Substitutions in a minibinder against a Bacillales transcriptional regulatory protein

The surface that this binder covers on its target, a transcriptional regulatory protein from Bacillales, includes a partly hydrophobic helix face, an acidic loop, a proline-containing loop and a group of arginines. The binder has 65 residues and meets this surface with two helices and the loop between them.

Target sequence: MNVLITEDDFRVAHIHEQFLAGIDGITVIGKTSTCKETLDFVATQQPNLILLDNYMPDGLGIDLIDNIHAISPQIDIILVSAENEMRYFEKALRKGVKGIIIKPATRENFVATIENYVAKQKLLENREVVDQEVIDQFFGTPSTTKPTEFIKGIDPLSLEKVETILKTEQKGITIEAMGKKMKASRTTARRYLEYLVSTEKCYAELAYGIVGRPERHYYYKR

Starting binder sequence: HIPTRREQERIYQNRQDEGALAQLNILIPELEELEAGGEITETEAGWLAELRAMRAKFMRESAAR

Backbone model:
């Protein structure tokens, strides 16, 4: 997945790029700092996703969305904005953005938003028709009996996978190893493991790792 | 009073600096918590060092103004 970062502060753009570096299947193909530069980039490079800042020296990112879609209607947009007025949020929704991140973002919230978008794109891949189950998953309609888990960014199917992996790891597992087995970011793996700790389904202890520094290991609580 | 072009640019830059510092002040403690809990990777530890240097440089430049 090819991502363009549009952010007028190179320091913030670098931080966002580092957040994305922890997500498998993401390639940052460029960084732009103005509305004009962004449109020129889109005309030549065709990103799949734009992380679009709102305030730029030559205009507002939200006003750029229609111009971006006129060039390439397939490009998805996630707004990354300091703007928090409800009127602005409503306008963004009408423009068809795939997500909104309010700056300054925590790494967890930023990564969760991107991974949710990626998961929704994967849900739609290789399909010519849709059924109600796919629609319900795409819109986050709870079809399970655990709505509290969903509110905390915990998908029940992913949680079951994490529990299954944890049960097979008799010597415990690190966040990095869980992330690889889940095919998810380290940040997402941490969120699931710490959720299981909070519900007393697993526990964590420091243990010596390969590099000689103690590392946090998670164990299924039997 | 209507701000000059130079004053408008200064106001814009100050807002950028405030936003960048706000990001550092969220991210640095998050990485420090990982370090204290034994969860930090070598890559993340290197990143934390870079972010600390950026914040320190920002503070020196702000104090010089």
């Amino acid at each position: 997945m090819n991502v363009l970062i549009t952010e007028d502060d190179f320091r913030v753009a670098h931080i966002h790029e580092q957040f994305l570096a922890g997500i498998d299947g993401i390639t940052v193909i460029g960084k732009t700092s103005t509305c004009k530069e962004t449109l020129d980039f889109v005309a030549t490079q065709q990103p799949n996703l734009i992380l679009l800042d709102n305030y730029m020296p030559d205009g507002l990112g939200i006003d750029l969305i229609d111009n971006i879609h006129a060039i390439s209607p397939q490009i998805d947009i996630i707004l990354v904005s300091a703007e928090n007025e409800m009127r602005y949020f409503e306008k963004a929704l009408r423009k068809g953005v795939k997500g909104i991140i309010i700056k300054p973002a925590t790494r967890e919230n930023f990564v969760a938003t991107i991974e949710n978008y990626v998961a929704k794109q994967k849900l739609l891949e290789n399909r010519e028709v849709v059924d109600q189950e796919v629609i319900d998953q795409f819109f986050g309609t709870p079809s399970t009996t655990k709505p509290t888990e969903f509110i905390k960014g915990i998908d029940p199917l992913s949680l079951e996978k994490v529990e299954t992996i944890l049960k097979t790891e008799q010597k415990g597992i690190t966040i990095e190893a869980m992330g690889k087995k889940m095919k998810a970011s380290r940040t997402t793996a941490r969120r699931y493991l710490e959720y299981l700790v909070s519900t007393e389904k697993c526990y964590a202890e420091l243990a010596y790792g390969i590099v000689g520094r103690p590392e946090r290991h998670y164990y299924y609580k039997r | 009073h209507i701000p000059t072009r130079r004053e408008q640019e200064r106001i814009y830059q100050n807002r950028q600096d405030e936003g960048a510092l706000a990001q550092l002040n969220i991210l640095i403690p998050e990485l420090e918590e990982l370090e204290a809990g034994g969860e930090i990777t070598e890559t993340e530890a290197g990143w934390l060092a870079e972010l600390r240097a950026m914040r320190a440089k920002f503070m020196r430049e702000s104090a010089a103004r």

Every structure and outcome here is computed rather than measured, with each effect drawn from a comparison of predicted interfaces. Each mutant is made from, and judged against, the best design so far, called the parent sequence.

Problem. Binder Pro29, in helix 1, has no steady contact with the target. Is predicted binding lower or higher after p.Pro29Arg?

Solution. Much lower, and the mutant cannot be placed reliably on the target. No lost contact explains this, though proline may shape the helix in a way the interface needs. Pro29 stays.

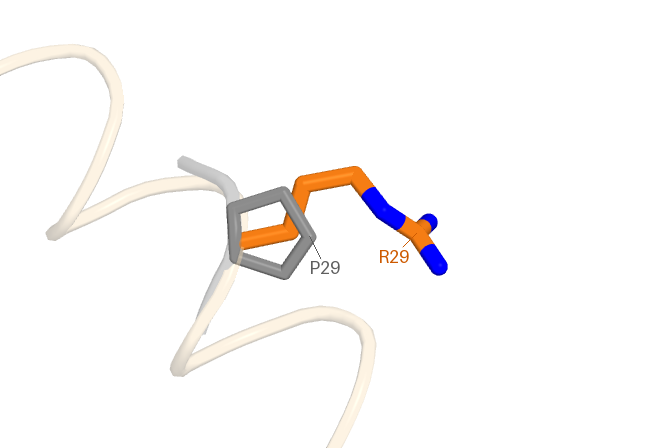
Close-up of p.Pro29Arg, with the old side chain gray and the new one orange; target residues, blue in other close-ups, are too distant to be drawn. The close-ups each come from a single predicted structure, whose polar contacts are dashed; a bond that most other predictions lack is treated as absent in the text.

Problem. Binder Leu51, in helix 2, rests against target Ile15. Is p.Leu51Trp bad news for predicted binding?

Solution. No, good news: predicted binding rises. Trp51 keeps the Ile15 contact, reaches target Phe19 and hydrogen-bonds to target Gln18, while binder Glu50 gains a hydrogen bond to target His14. A side chain with more reach than leucine may fit this helix face better. The substitution joins the parent sequence.

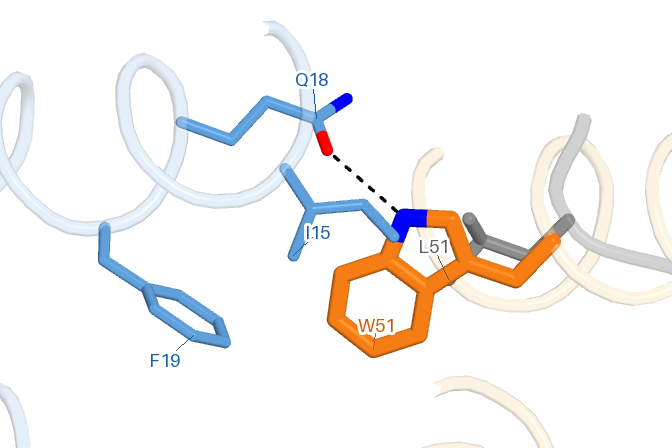
The substitution p.Leu51Trp with target Ile15, Gln18 and Phe19.

Problem. Binder Ile26 lies against target Pro104 and Thr106, and Thr41, in the binder's loop, touches target Glu176 and Arg186. If you tried p.Ile26Leu and p.Thr41Gln together, what outcome would you anticipate?

Solution. A large decline in predicted binding, with no dependable model of the complex. Both substitutions remove a beta-branched side chain, which could alter local packing, but their effects cannot be separated. Neither is kept.

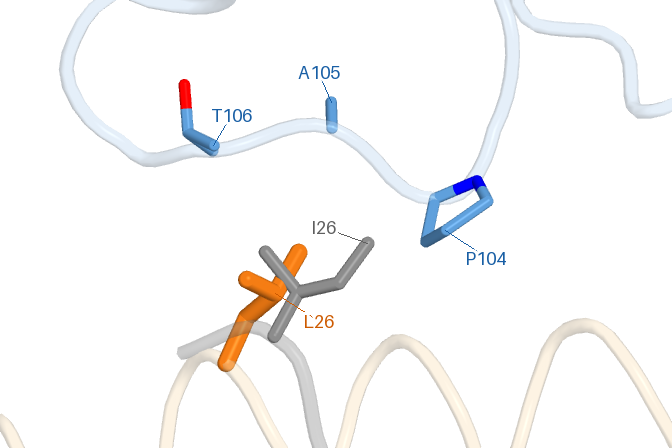
The substitution p.Ile26Leu with target Pro104, Ala105 and Thr106.

Problem. Binder Gln16 hydrogen-bonds to both the backbone and the side chain of target Asp8. Does p.Gln16Glu improve predicted binding?

Solution. No, the mutant is predicted to bind worse. The hydrogen bonds disappear, and Glu16 sits close to target Glu7, Asp8 and Asp9. Repulsion between like charges is the likely cause, and the parent sequence stands.

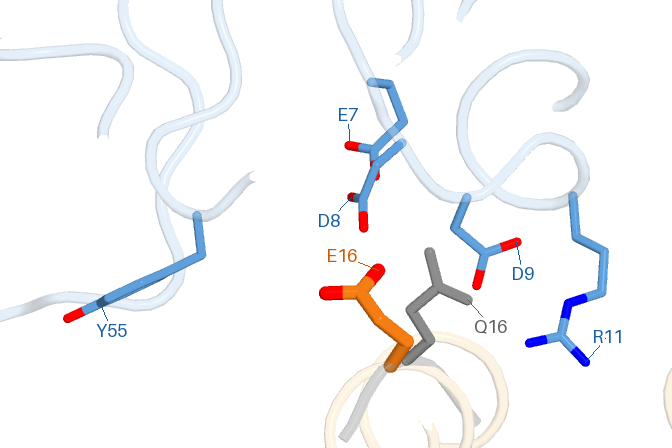
The substitution p.Gln16Glu with target Glu7, Asp8, Asp9, Arg11 and Tyr55.

Problem. Binder Glu50, in helix 2, hydrogen-bonds to target His14 and Gln18. Is modelled binding lower or higher after p.Glu50Asn?

Solution. Lower. Asn50 makes no lasting contact with the target, probably because it is too short to reach either partner. Glu50 is retained.

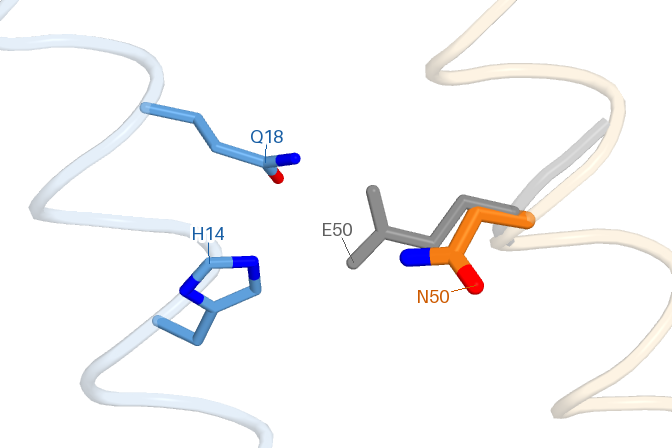
The substitution p.Glu50Asn with target His14 and Gln18.

Problem. Binder Met54, in helix 2, leans on target Arg11. Is p.Met54Arg bad news for binding?

Solution. Yes, predicted binding suffers badly, and no convincing bound arrangement emerges. Methionine can lie along an arginine without any charge penalty, whereas a second arginine would probably repel it. Met54 stays.

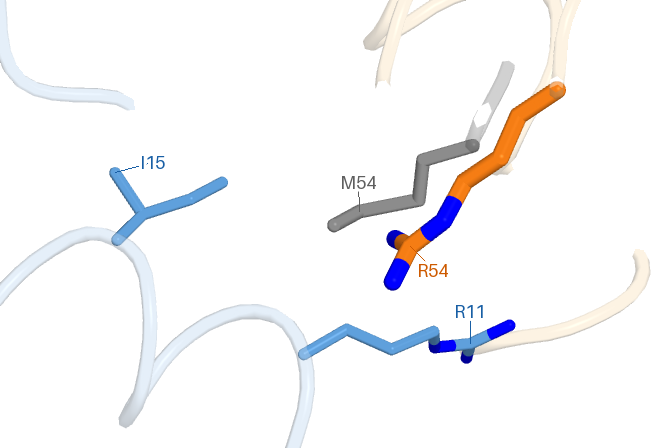
The substitution p.Met54Arg, laid onto the parent's pose, with target Arg11 and Ile15.

Problem. Binder Glu44, in helix 2, sits against target Arg107 and Arg186 and forms salt bridges with both. What would you anticipate from p.Glu44Trp?

Solution. A steep decline in computed binding, leaving the binder's position uncertain. Tryptophan cannot form salt bridges and is much bulkier, so either lost charge or crowding could be responsible. The mutant is set aside.

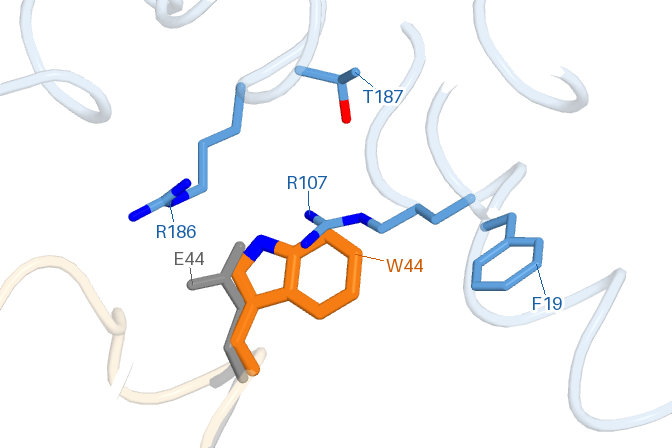
The substitution p.Glu44Trp, laid onto the parent's pose, with target Phe19, Arg107, Arg186 and Thr187.

Problem. Binder Gln23, in helix 1, touches target Pro104 and hydrogen-bonds to the backbone of Ala105, while binder Glu44 bridges target Arg107 and Arg186. Do p.Gln23Met and p.Glu44Asp together make the binder bind better?

Solution. No, it is predicted to bind worse. Met23 gives up the hydrogen bond and contacts target Val12 and Ile15 instead, and Asp44 pairs only with Arg107. The shorter acid may be unable to span both arginines, although either substitution could account for the decline. Neither is carried forward.

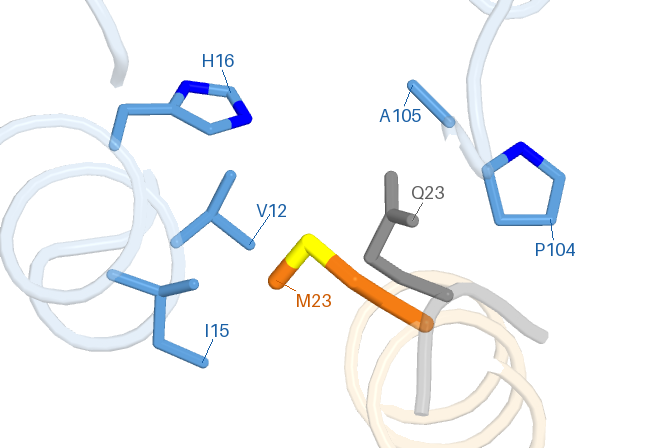
The substitution p.Gln23Met with target Val12, Ile15, His16, Pro104 and Ala105.

Problem. The parent sequence still has Glu44 paired with target Arg107 and Arg186. Is predicted binding lower or higher after p.Glu44Asn?

Solution. Much lower, with no trustworthy placement of the binder. A small neutral residue shares the fate of bulky tryptophan, while the mutant containing aspartate declines less. This points to negative charge as the main requirement, and Glu44 remains.

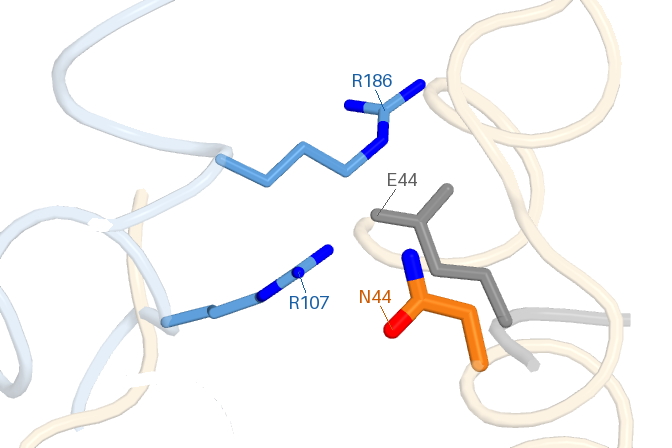
The substitution p.Glu44Asn, laid onto the parent's pose, with target Arg107 and Arg186.

Problem. Binder Phe58, in helix 2, lies against target Arg11. Is p.Phe58Thr bad news for binding?

Solution. No, very good news: predicted binding rises sharply. Thr58 hydrogen-bonds to Arg11, and binder Ala20 and Leu24 now touch target Arg11 and Ile15, respectively. The small hydroxyl-bearing side chain plausibly offers the arginine a polar partner and lets helix 1 settle closer. Thr58 enters the parent sequence.

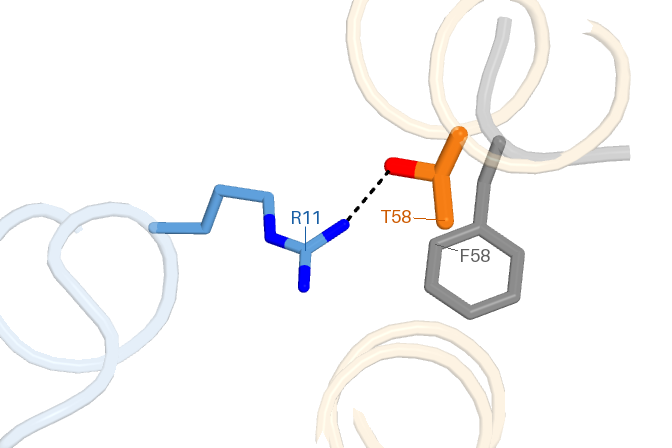
The substitution p.Phe58Thr with target Arg11.

Problem. Binder Gln16 hydrogen-bonds to target Asp8, and binder Leu27 contacts target Ile15, Phe19 and Arg107. If you tried p.Gln16Leu with p.Leu27Ser, what would you expect?

Solution. An improvement in predicted binding. Leu16 rests on target Asp9, while Ser27 only grazes target Ile15, Phe19 and Ala105. Elsewhere, binder Gln23 gains contact with target Ile15, binder Thr41 with target Arg186, and binder Glu30 hydrogen-bonds to the backbone of target Arg107. The local contacts hardly explain the gain, so the binder may be seating better overall. Both substitutions join the parent sequence, and neither can be credited alone.

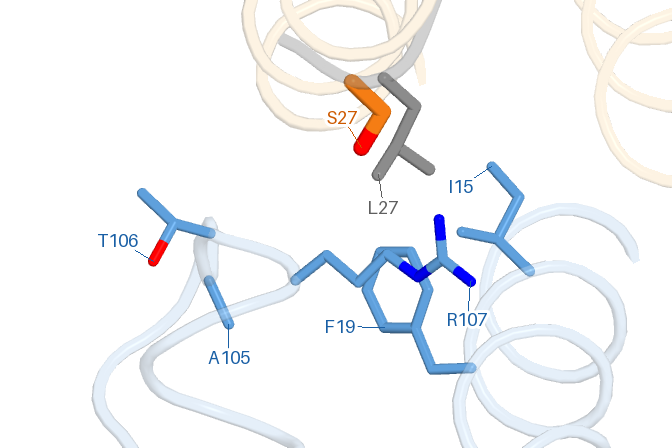
The substitution p.Leu27Ser with target Ile15, Phe19, Ala105, Thr106 and Arg107.

Problem. Binder Gln23 touches target Ile15 and Pro104 and hydrogen-bonds to the Ala105 backbone; binder Thr58 hydrogen-bonds to target Arg11. Do p.Gln23Ile and p.Thr58Asn together improve binding?

Solution. No, predicted binding is far worse, and the complex is too uncertain for its contacts to be read. Beta-branched isoleucine may fit poorly, or asparagine may fail to meet Arg11 as threonine does. Both substitutions are dropped.

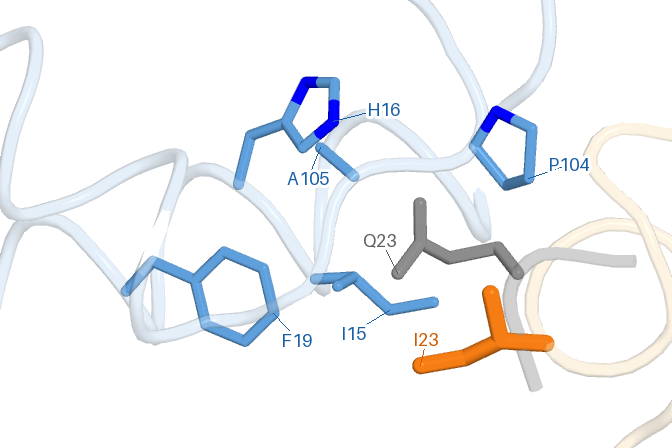
The substitution p.Gln23Ile with target Ile15, His16, Phe19, Pro104 and Ala105.

Problem. Binder Gln23 thus keeps its place among target Ile15, Pro104 and Ala105. Is computed binding lower or higher after p.Gln23Leu alone?

Solution. Neither; it is essentially the same. Leu23 contacts target Val12, Ile15 and Phe19, so hydrophobic packing may make up for the lost hydrogen bond. Binder Ile26 gains contact with target Ala105, while binder Glu30 leaves target Thr106 and nears the like-charged target Glu108. The parent sequence keeps Gln23.

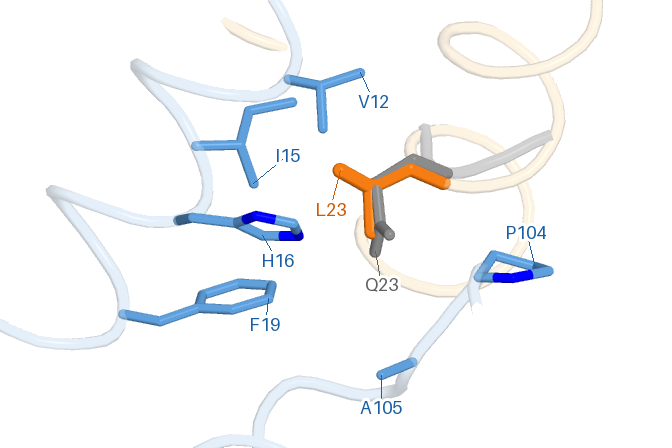
The substitution p.Gln23Leu with target Val12, Ile15, His16, Phe19, Pro104 and Ala105.

Problem. Binder Ile26, in helix 1, covers target Pro104 and Thr106. Is p.Ile26Ser bad news for predicted binding?

Solution. No, the news is neutral. Ser26 touches only Pro104, suggesting that its contact with Thr106 is dispensable. This tolerance casts some suspicion on p.Thr41Gln in the earlier pair, but leucine differs from serine and the parent sequence has since changed. Ile26 stays.

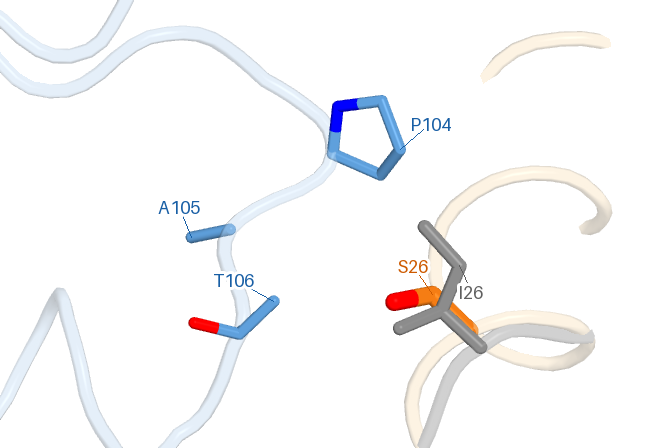
The substitution p.Ile26Ser with target Pro104, Ala105 and Thr106.

Problem. Binder Ser27 makes only glancing contact with target Ile15, Phe19 and Ala105. What outcome would you anticipate from p.Ser27Trp?

Solution. Essentially no change in predicted binding. Trp27 presses against target Ile15, His16 and Phe19 and hydrogen-bonds to the Ala105 backbone. Binder Trp47 and Met54 also gain contacts, but binder Leu16, Ala20 and Gln23 lose theirs with target Asp9, Arg11 and Ile15, respectively. The gains and losses may cancel, and Ser27 is retained.

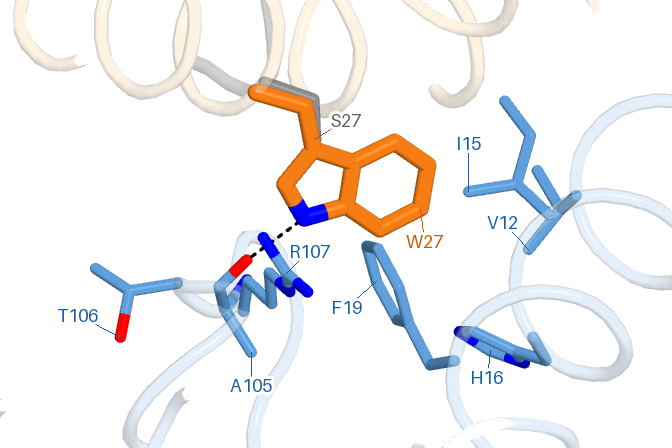
The substitution p.Ser27Trp with target residues including Ile15, His16, Phe19 and Ala105.

Problem. Binder Trp51 lies across target Ile15, Gln18 and Phe19 and hydrogen-bonds to Gln18. Does p.Trp51Met make the binder bind better?

Solution. No, predicted binding stays about the same. Met51 touches only Ile15, and binder Trp47 gains contact with target Ala21. The indole's extra contacts seem dispensable in this background, perhaps because long, flexible methionine also adapts to the surface. Trp51 stays.

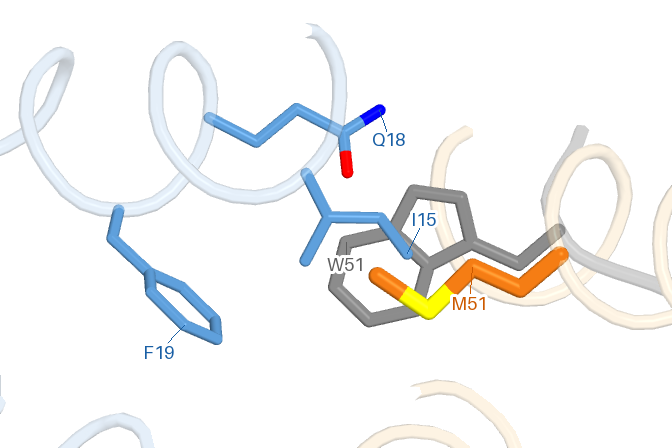
The substitution p.Trp51Met with target Ile15, Gln18 and Phe19.

The best design in the series carries p.Gln16Leu, p.Leu27Ser, p.Leu51Trp and p.Phe58Thr. It is predicted to bind far better than the start, and its interface is modelled with confidence.

Final binder sequence: HIPTRREQERIYQNRLDEGALAQLNISIPELEELEAGGEITETEAGWLAEWRAMRAKTMRESAAR

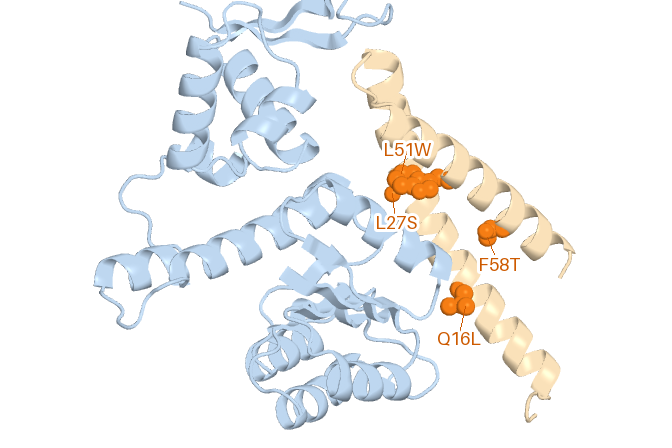
The whole final complex, with the target pale blue, the binder pale orange and the side chains that differ from the start as orange spheres.

The predictions favor acidic side chains facing the target's group of arginines. The clearest case is glutamate at binder position 44, which reaches both target Arg107 and Arg186. Binder Glu39 similarly pairs with target Arg190 and Arg216, though it is never varied. Around target Arg11, the favored binder residues are a small hydrogen-bonding threonine at 58 and an uncharged methionine at 54.

Along the target helix bearing His14, Ile15, Gln18 and Phe19, the predictions favor glutamate's reach at binder position 50 and a long hydrophobic side chain, tryptophan or methionine, at 51. The middle of binder helix 1 allows some choice: glutamine or leucine at 23, isoleucine or serine at 26, and serine or tryptophan at 27, where filling more space brings no predicted gain. Leucine at 16 is supported only as part of a pair with serine at 27.

The changes to avoid in the binder, on these predictions, are a neutral residue at 44, an acid at 16 beside the target's acidic loop, arginine at 54, asparagine at 50, and arginine in place of Pro29, a position that matters even without a steady target contact.